The target was a gamma-butyrobetaine hydroxylase-like N-terminal domain-containing protein from Pseudomonadota, possibly a single domain of the full protein. Its site comprised an exposed β-strand and a neighboring, largely hydrophobic surface formed by other strands, loops and a helix. The binder was a nanobody of 113 residues, numbered here sequentially rather than by an antibody convention. All structures and binding outcomes described were predicted by computation, and none was measured.

Target sequence: MAGLNPGTPIPVEIKLHNKSRIVELAFENDERYELTYEFLRVFTPSAEARGHGAGQETLQVGKRDVEIVTIEPVGNYAIKPVFSDGHESGLYSWDILYTLCANRDALWQAYLDKLKAEGGSRDPSECRPEATKPPPSCGSGKR

Starting nanobody: QVQLQESGGGLVQPGGSLRLSCAASGTISAYNARGWYRQAPGKERELVASIFGGITRLYAESVEGRFTISRDNVKNTLYLQMNSLKPEDTAMYYCRDYDNDSWGQGTQVTVSS

In the starting model, the nanobody's Arg57 and Tyr59 paired their backbones with the target strand from Val12 to Leu16. Nearby side chains of the same binding loop, CDR2, rested on the hydrophobic surface, while Arg96 of CDR3 formed a salt bridge with target Glu72. Each step was compared with its parent, the best design up to that point.

The first step was Tyr31Asp in CDR1, where the tyrosine made a backbone hydrogen bond to target Asn76. Predicted affinity was essentially unchanged, and the starting design remained the parent. Aspartate made the same bond, which presumably needed no particular side chain.

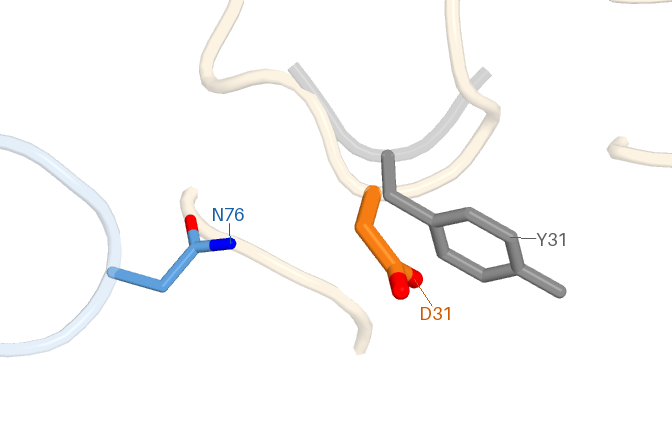
Tyr31Asp beside target Asn76, with the old side chain gray, the new one orange and target residues blue. Throughout, dashed lines are the polar contacts of just the one model drawn; the discussion ignores those that don't recur across predictions.

Phe52Leu replaced a CDR2 ring that lay against target Pro73, Ile79 and Trp94. The variant was predicted to bind far more weakly. Leucine still reached Pro73 and Trp94 but not Ile79, and binder Ile55 lost contact with target Val12. Hydrophobic character alone was apparently insufficient, and leucine's shape may have fitted poorly.

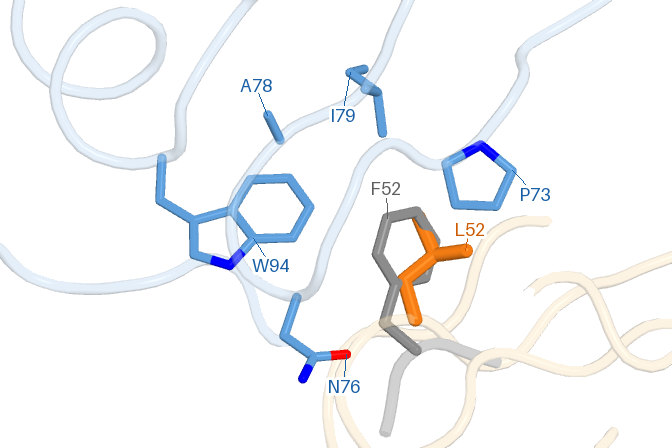
Phe52Leu among target Pro73, Asn76, Ala78, Ile79 and Trp94.

Tyr31Gln + Ser50Lys changed both the residue bonded to target Asn76 and a CDR2 serine that grazed target Pro73. Predicted affinity fell sharply, and no reliable bound arrangement emerged. A long, charged lysine may have been hard to accommodate in place of serine, although the two mutations were not separated.

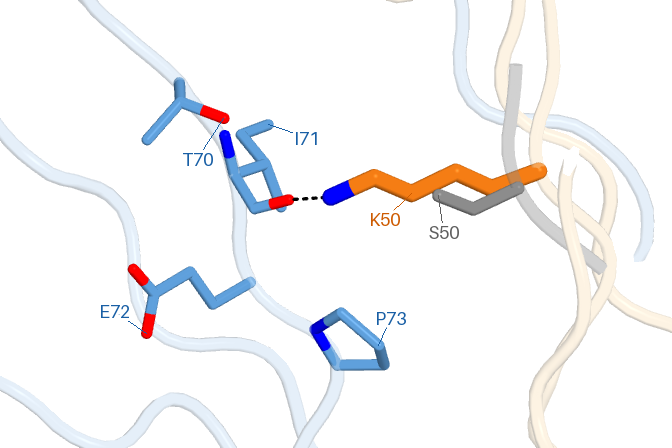
Ser50Lys near target Thr70, Ile71, Glu72 and Pro73.

In Leu58Gly + Tyr98Val, the CDR2 leucine had rested on target Ile14 and Ile71, and the CDR3 tyrosine on target Pro73. The pair was predicted to be strongly deleterious. The nanobody could not be placed with confidence, plausibly because nonpolar surface had been removed from two contacts at once.

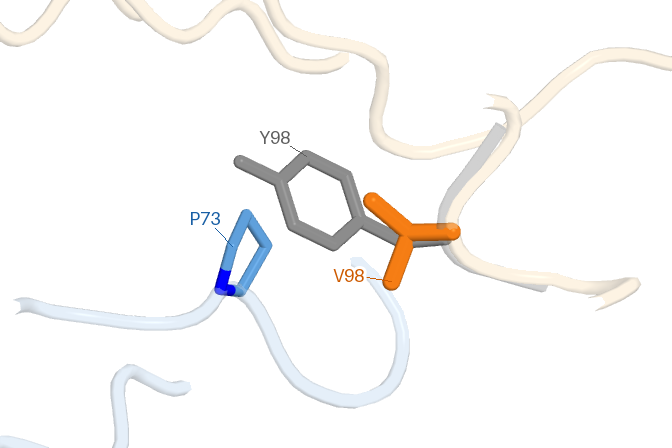
Tyr98Val beside target Pro73, with the variant superimposed on the parent's pose.

Asn32Val altered a CDR1 residue that had no persistent contact with the target. Predicted affinity fell. Valine likewise found no partner, although binder Tyr31 now leaned against target Asn76. The contacts did not explain the loss.

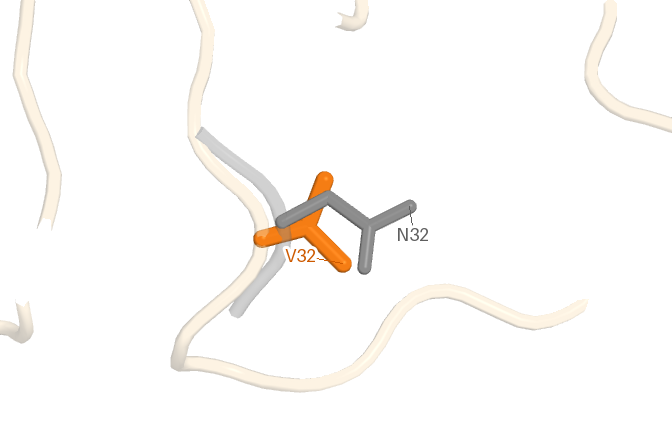
Asn32Val, with no target residue near enough to be drawn.

Leu58Asp put a carboxylate where leucine had met target Ile14 and Ile71. This nanobody was predicted to bind much more weakly, and its position on the target became uncertain. Burying a charge against two isoleucines would probably cost its hydration while offering no polar partner in return.

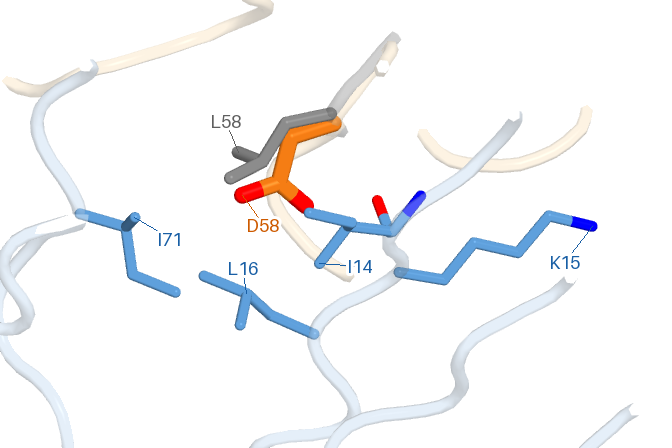
Leu58Asp overlaid on the parent's pose, with target Ile14, Lys15, Leu16 and Ile71.

Ser50Glu + Leu58Ser combined mutations at the serine bordering target Pro73 and the leucine contacting target Ile14 and Ile71. A large drop in predicted affinity followed, with no dependable model of the complex. Loss of leucine's hydrophobic contact was a likely cause, though the added glutamate could also have contributed.

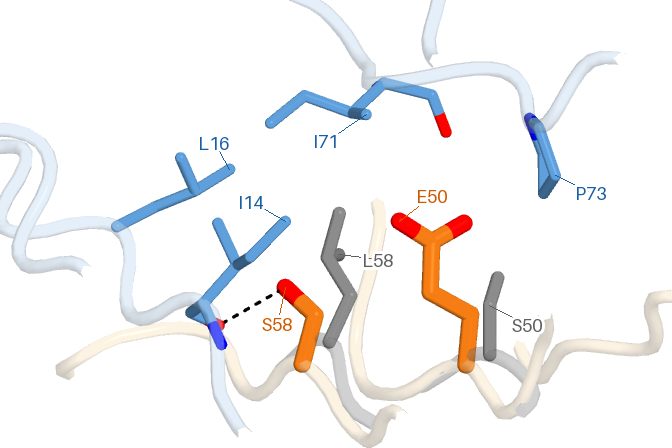
Ser50Glu + Leu58Ser with target Ile14, Leu16, Ile71 and Pro73.

Tyr59Phe removed the hydroxyl from a CDR2 residue that lay against target Glu13 and shared backbone hydrogen bonds with target Ile14 and Leu16. Predicted affinity rose, and the variant became the parent. Phenylalanine preserved all these interactions, while binder Glu64 came near the like-charged target Glu24. Nothing in those contacts accounted for the gain, though a ring without a hydroxyl may have been easier to strip of water.

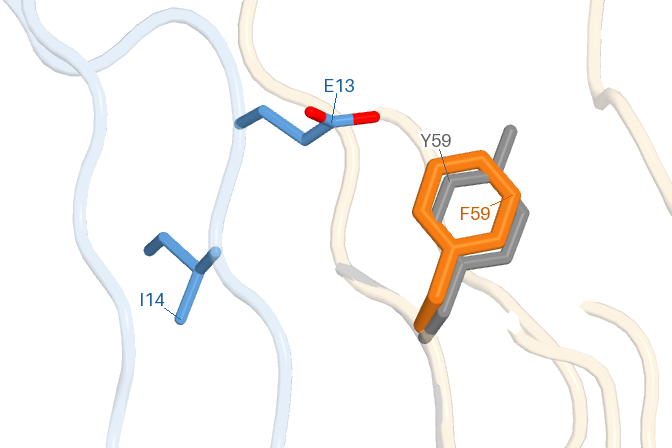
Tyr59Phe beside target Glu13 and Ile14.

Thr56Tyr changed a CDR2 residue with two roles: it hydrogen-bonded to the backbone of target Pro11 and nestled against both that proline and target Ile14. The mutation was predicted to be highly deleterious. No convincing complex was obtained, suggesting that the ring was too large for the space threonine had occupied.

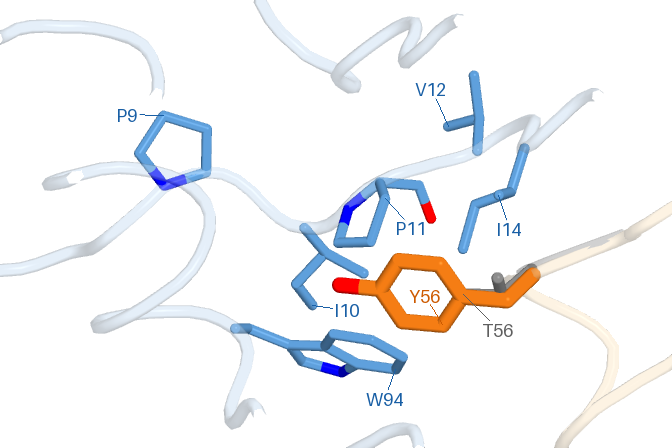
Thr56Tyr superimposed on the parent's pose, near target Pro11, Val12, Ile14 and Trp94.

Thr56Ser took only a methyl group from the same threonine, next to target Pro11 and Ile14. The variant was predicted to bind more weakly. Serine retained the hydrogen bond but lost the nonpolar contacts with both residues, implying that the methyl group did useful work.

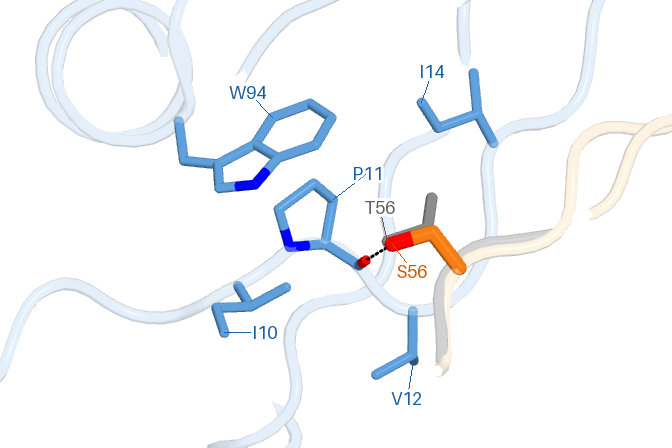
Thr56Ser with target Ile10, Pro11, Val12, Ile14 and Trp94.

Tyr31His returned to the CDR1 tyrosine, which in this parent only brushed target Asn76. The mutation was predicted to be neutral and was not kept. Histidine made a backbone hydrogen bond to Asn76, an interaction that seemed to add little.

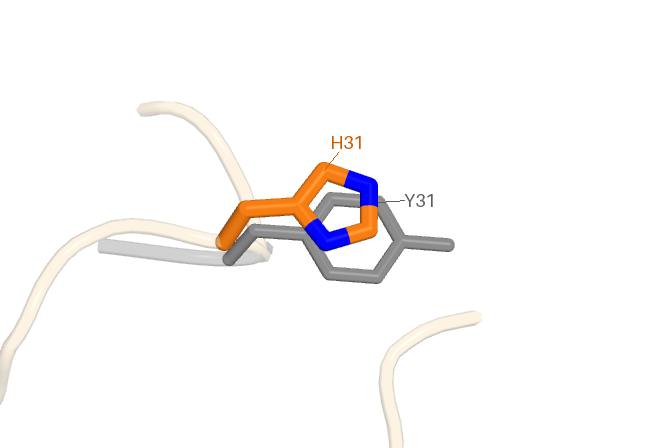
Tyr31His, with no target residue within drawing range.

With Thr56Ile, the threonine that bonded to target Pro11 and touched target Ile14 gave way to a nonpolar residue, also β-branched. Predicted affinity declined. Isoleucine contacted target Pro11, Ile14 and Trp94 but lacked the hydrogen bond. Binder Gly53 also lost its bond to target Asn76, and binder Ile55 its contact with target Ile10. Together with the serine result, this suggested that the site favored a hydroxyl and a methyl on one small side chain.

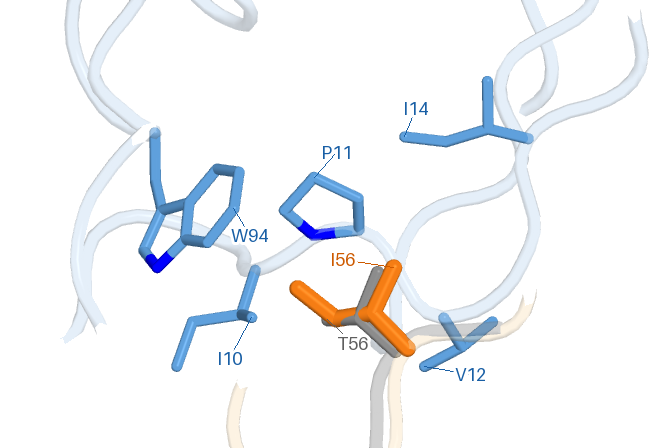
Thr56Ile among target Ile10, Pro11, Val12, Ile14 and Trp94.

Tyr31Asp + Ala33Ser altered two CDR1 residues, the tyrosine skimming target Asn76 and the alanine resting on target Pro73. The double mutant was predicted to bind more tightly and became the parent. Asp31 hydrogen-bonded to Asn76, and Ser33 kept the proline contact. In CDR2, Phe52 traded target Trp94 for Ile71 and Glu72, Leu58 reached target Leu16, and Gly53 lost its bond to Asn76. Because Tyr31Asp alone had been neutral in an earlier parent, the gain may have depended on the serine or on the combination, but Ala33Ser was never tried alone.

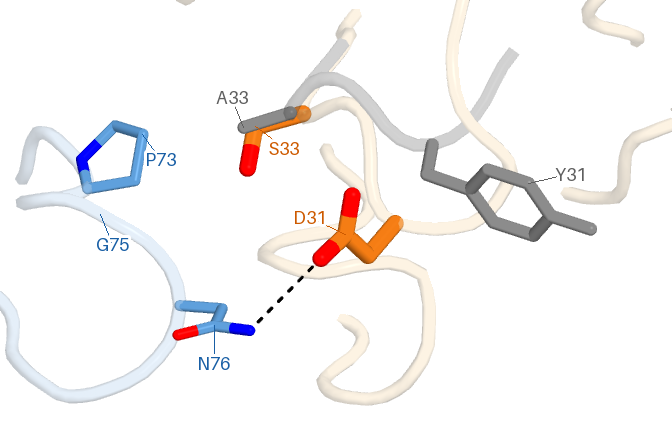
Tyr31Asp + Ala33Ser beside target Pro73, Gly75 and Asn76.

Phe52Ile replaced the ring that now touched target Ile71, Glu72, Pro73 and Ile79. The mutation was predicted to be beneficial and was carried forward. Isoleucine settled against target Pro73, Asn76 and Trp94, and binder Thr56 also reached Trp94. Meanwhile, binder Ser33 and Leu58 drew away from target Pro73 and Leu16, respectively, and binder Glu61 lost its backbone bond to Leu16. A β-branched shape may have suited this surface better than either phenylalanine or leucine, although leucine had been tried in a different parent.

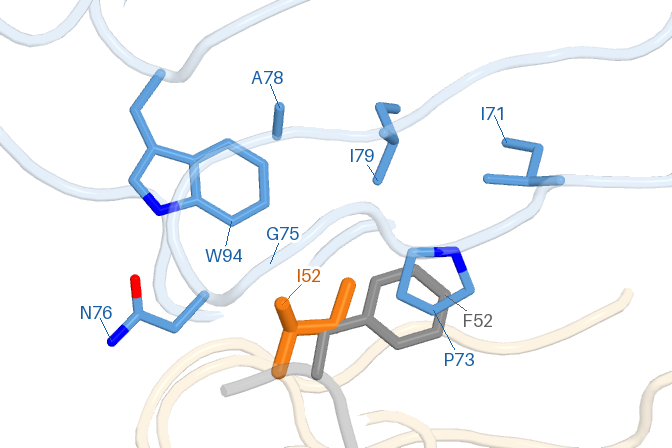
Phe52Ile with target Ile71, Pro73, Asn76, Ile79 and Trp94.

Ile55Arg introduced a positive charge at a CDR2 position in only glancing contact with target Ile10, Pro11 and Val12. Predicted affinity held steady, and the parent was retained. Arginine formed a salt bridge with target Glu28, whose benefit may have been offset by the cost of desolvating and ordering a flexible side chain.

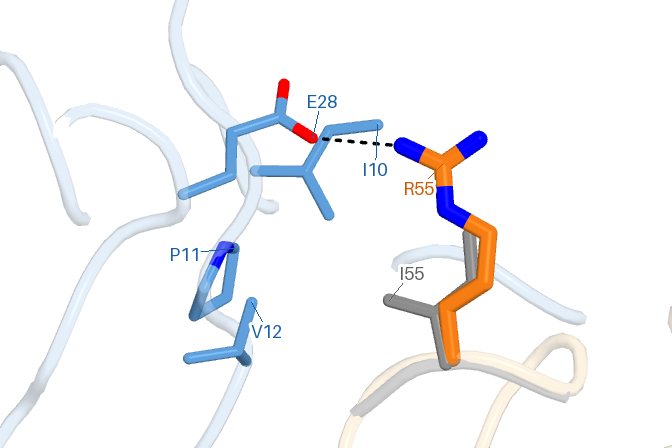
Ile55Arg near target Ile10, Pro11, Val12 and Glu28.

Ile55Val shortened the same isoleucine at the fringe of target Ile10, Pro11 and Val12. This too was predicted to be neutral and was not adopted. Valine touched those residues just as lightly, while binder Glu61 gained hydrogen bonds to the backbones of target Leu16 and Lys19. The side chain at position 55 appeared to matter little.

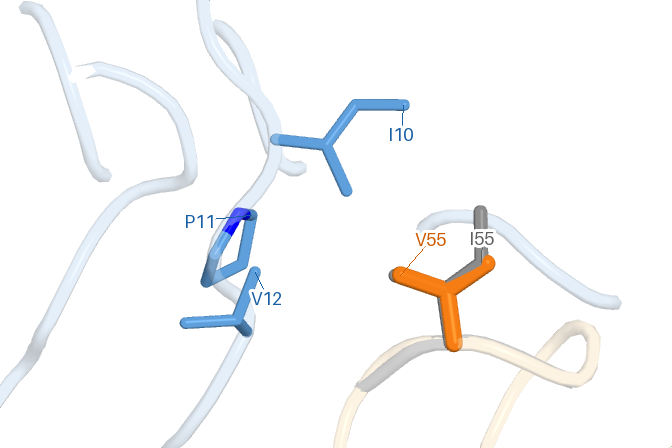
Ile55Val beside target Ile10, Pro11 and Val12.

Leu58Ile moved the branch point of the side chain that spanned target Ile14 and Ile71. Predicted affinity fell steeply. Isoleucine kept the contact with Ile14 but lost Ile71, suggesting that leucine's branch, lying farther from the backbone, was needed to bridge the two.

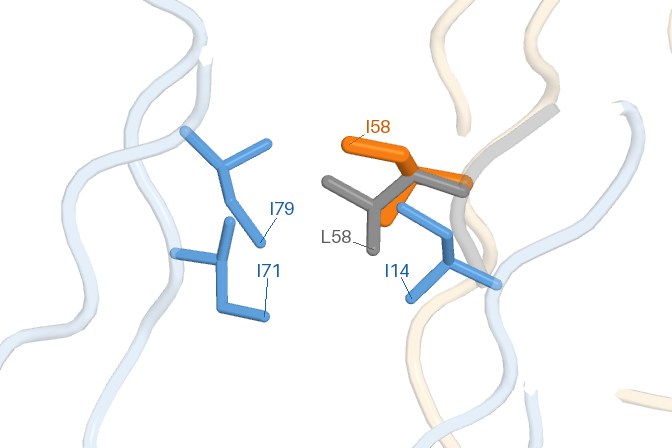
Leu58Ile with target Ile14, Ile71 and Ile79.

Leu58Asp + Phe59Arg placed charges at adjacent CDR2 positions. The leucine had contacted target Ile14 and Ile71, while the phenylalanine lay against target Glu13 and Lys15 and paired with that strand's backbone. The variant was predicted to bind far more weakly and had no well-defined placement. Leu58Asp alone had done similar damage in an earlier parent, so the arginine's effect could not be judged.

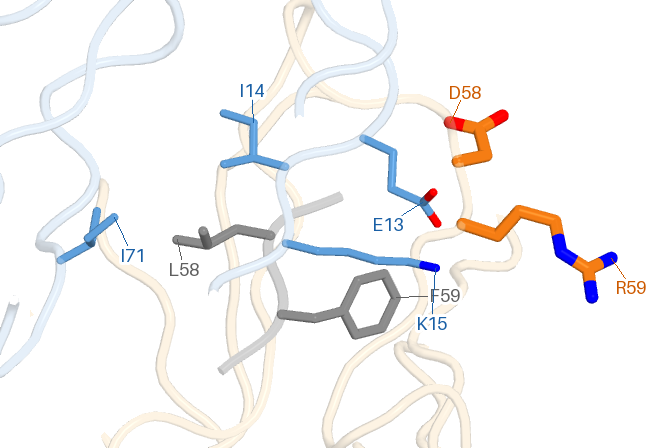
Leu58Asp + Phe59Arg overlaid on the parent's pose, with target Glu13, Ile14, Lys15 and Ile71.

The best design carried Tyr31Asp + Ala33Ser + Phe52Ile + Tyr59Phe. It was predicted to bind far more tightly than the starting nanobody, and its interface was modelled with confidence.

Final nanobody: QVQLQESGGGLVQPGGSLRLSCAASGTISADNSRGWYRQAPGKERELVASIIGGITRLFAESVEGRFTISRDNVKNTLYLQMNSLKPEDTAMYYCRDYDNDSWGQGTQVTVSS

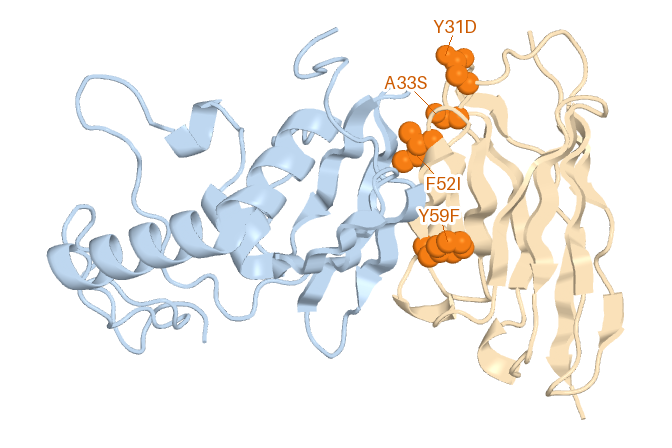
The final complex, with the target pale blue, the binder pale orange and side chains that differ from the start as orange spheres.

Overall, the predictions favored a binder that paired its backbone with the target's Val12 to Leu16 strand through positions 57 and 59, and set closely fitting side chains beside it. In the binder, position 58 called for leucine spanning target Ile14 and Ile71. Position 56 called for threonine, which both hydrogen-bonded to target Pro11 and made nonpolar contact. Isoleucine was preferred at 52, against target Pro73 and Trp94, and phenylalanine at 59, over target Glu13 and Lys15.

Around this core, the predictions favored Asp31 and Ser33 as a pair, which in the final model hydrogen-bonded to target Asn76 and the backbone of target Gly75, respectively. Binder Arg96 and Tyr98 still engaged target Glu72 and Pro73, though neither was varied alone. Binder positions 31 and 55 tolerated the single mutations tried, and extra polar bonds there brought no predicted gain by themselves. The predictions disfavored a charged or differently branched residue at 58, any tested replacement of Thr56, leucine at 52 and valine at 32, along with the double mutations that shrank residue 58 or put a charge at 50. At the center of this site, even the exchange of one isomer for another could greatly alter predicted affinity.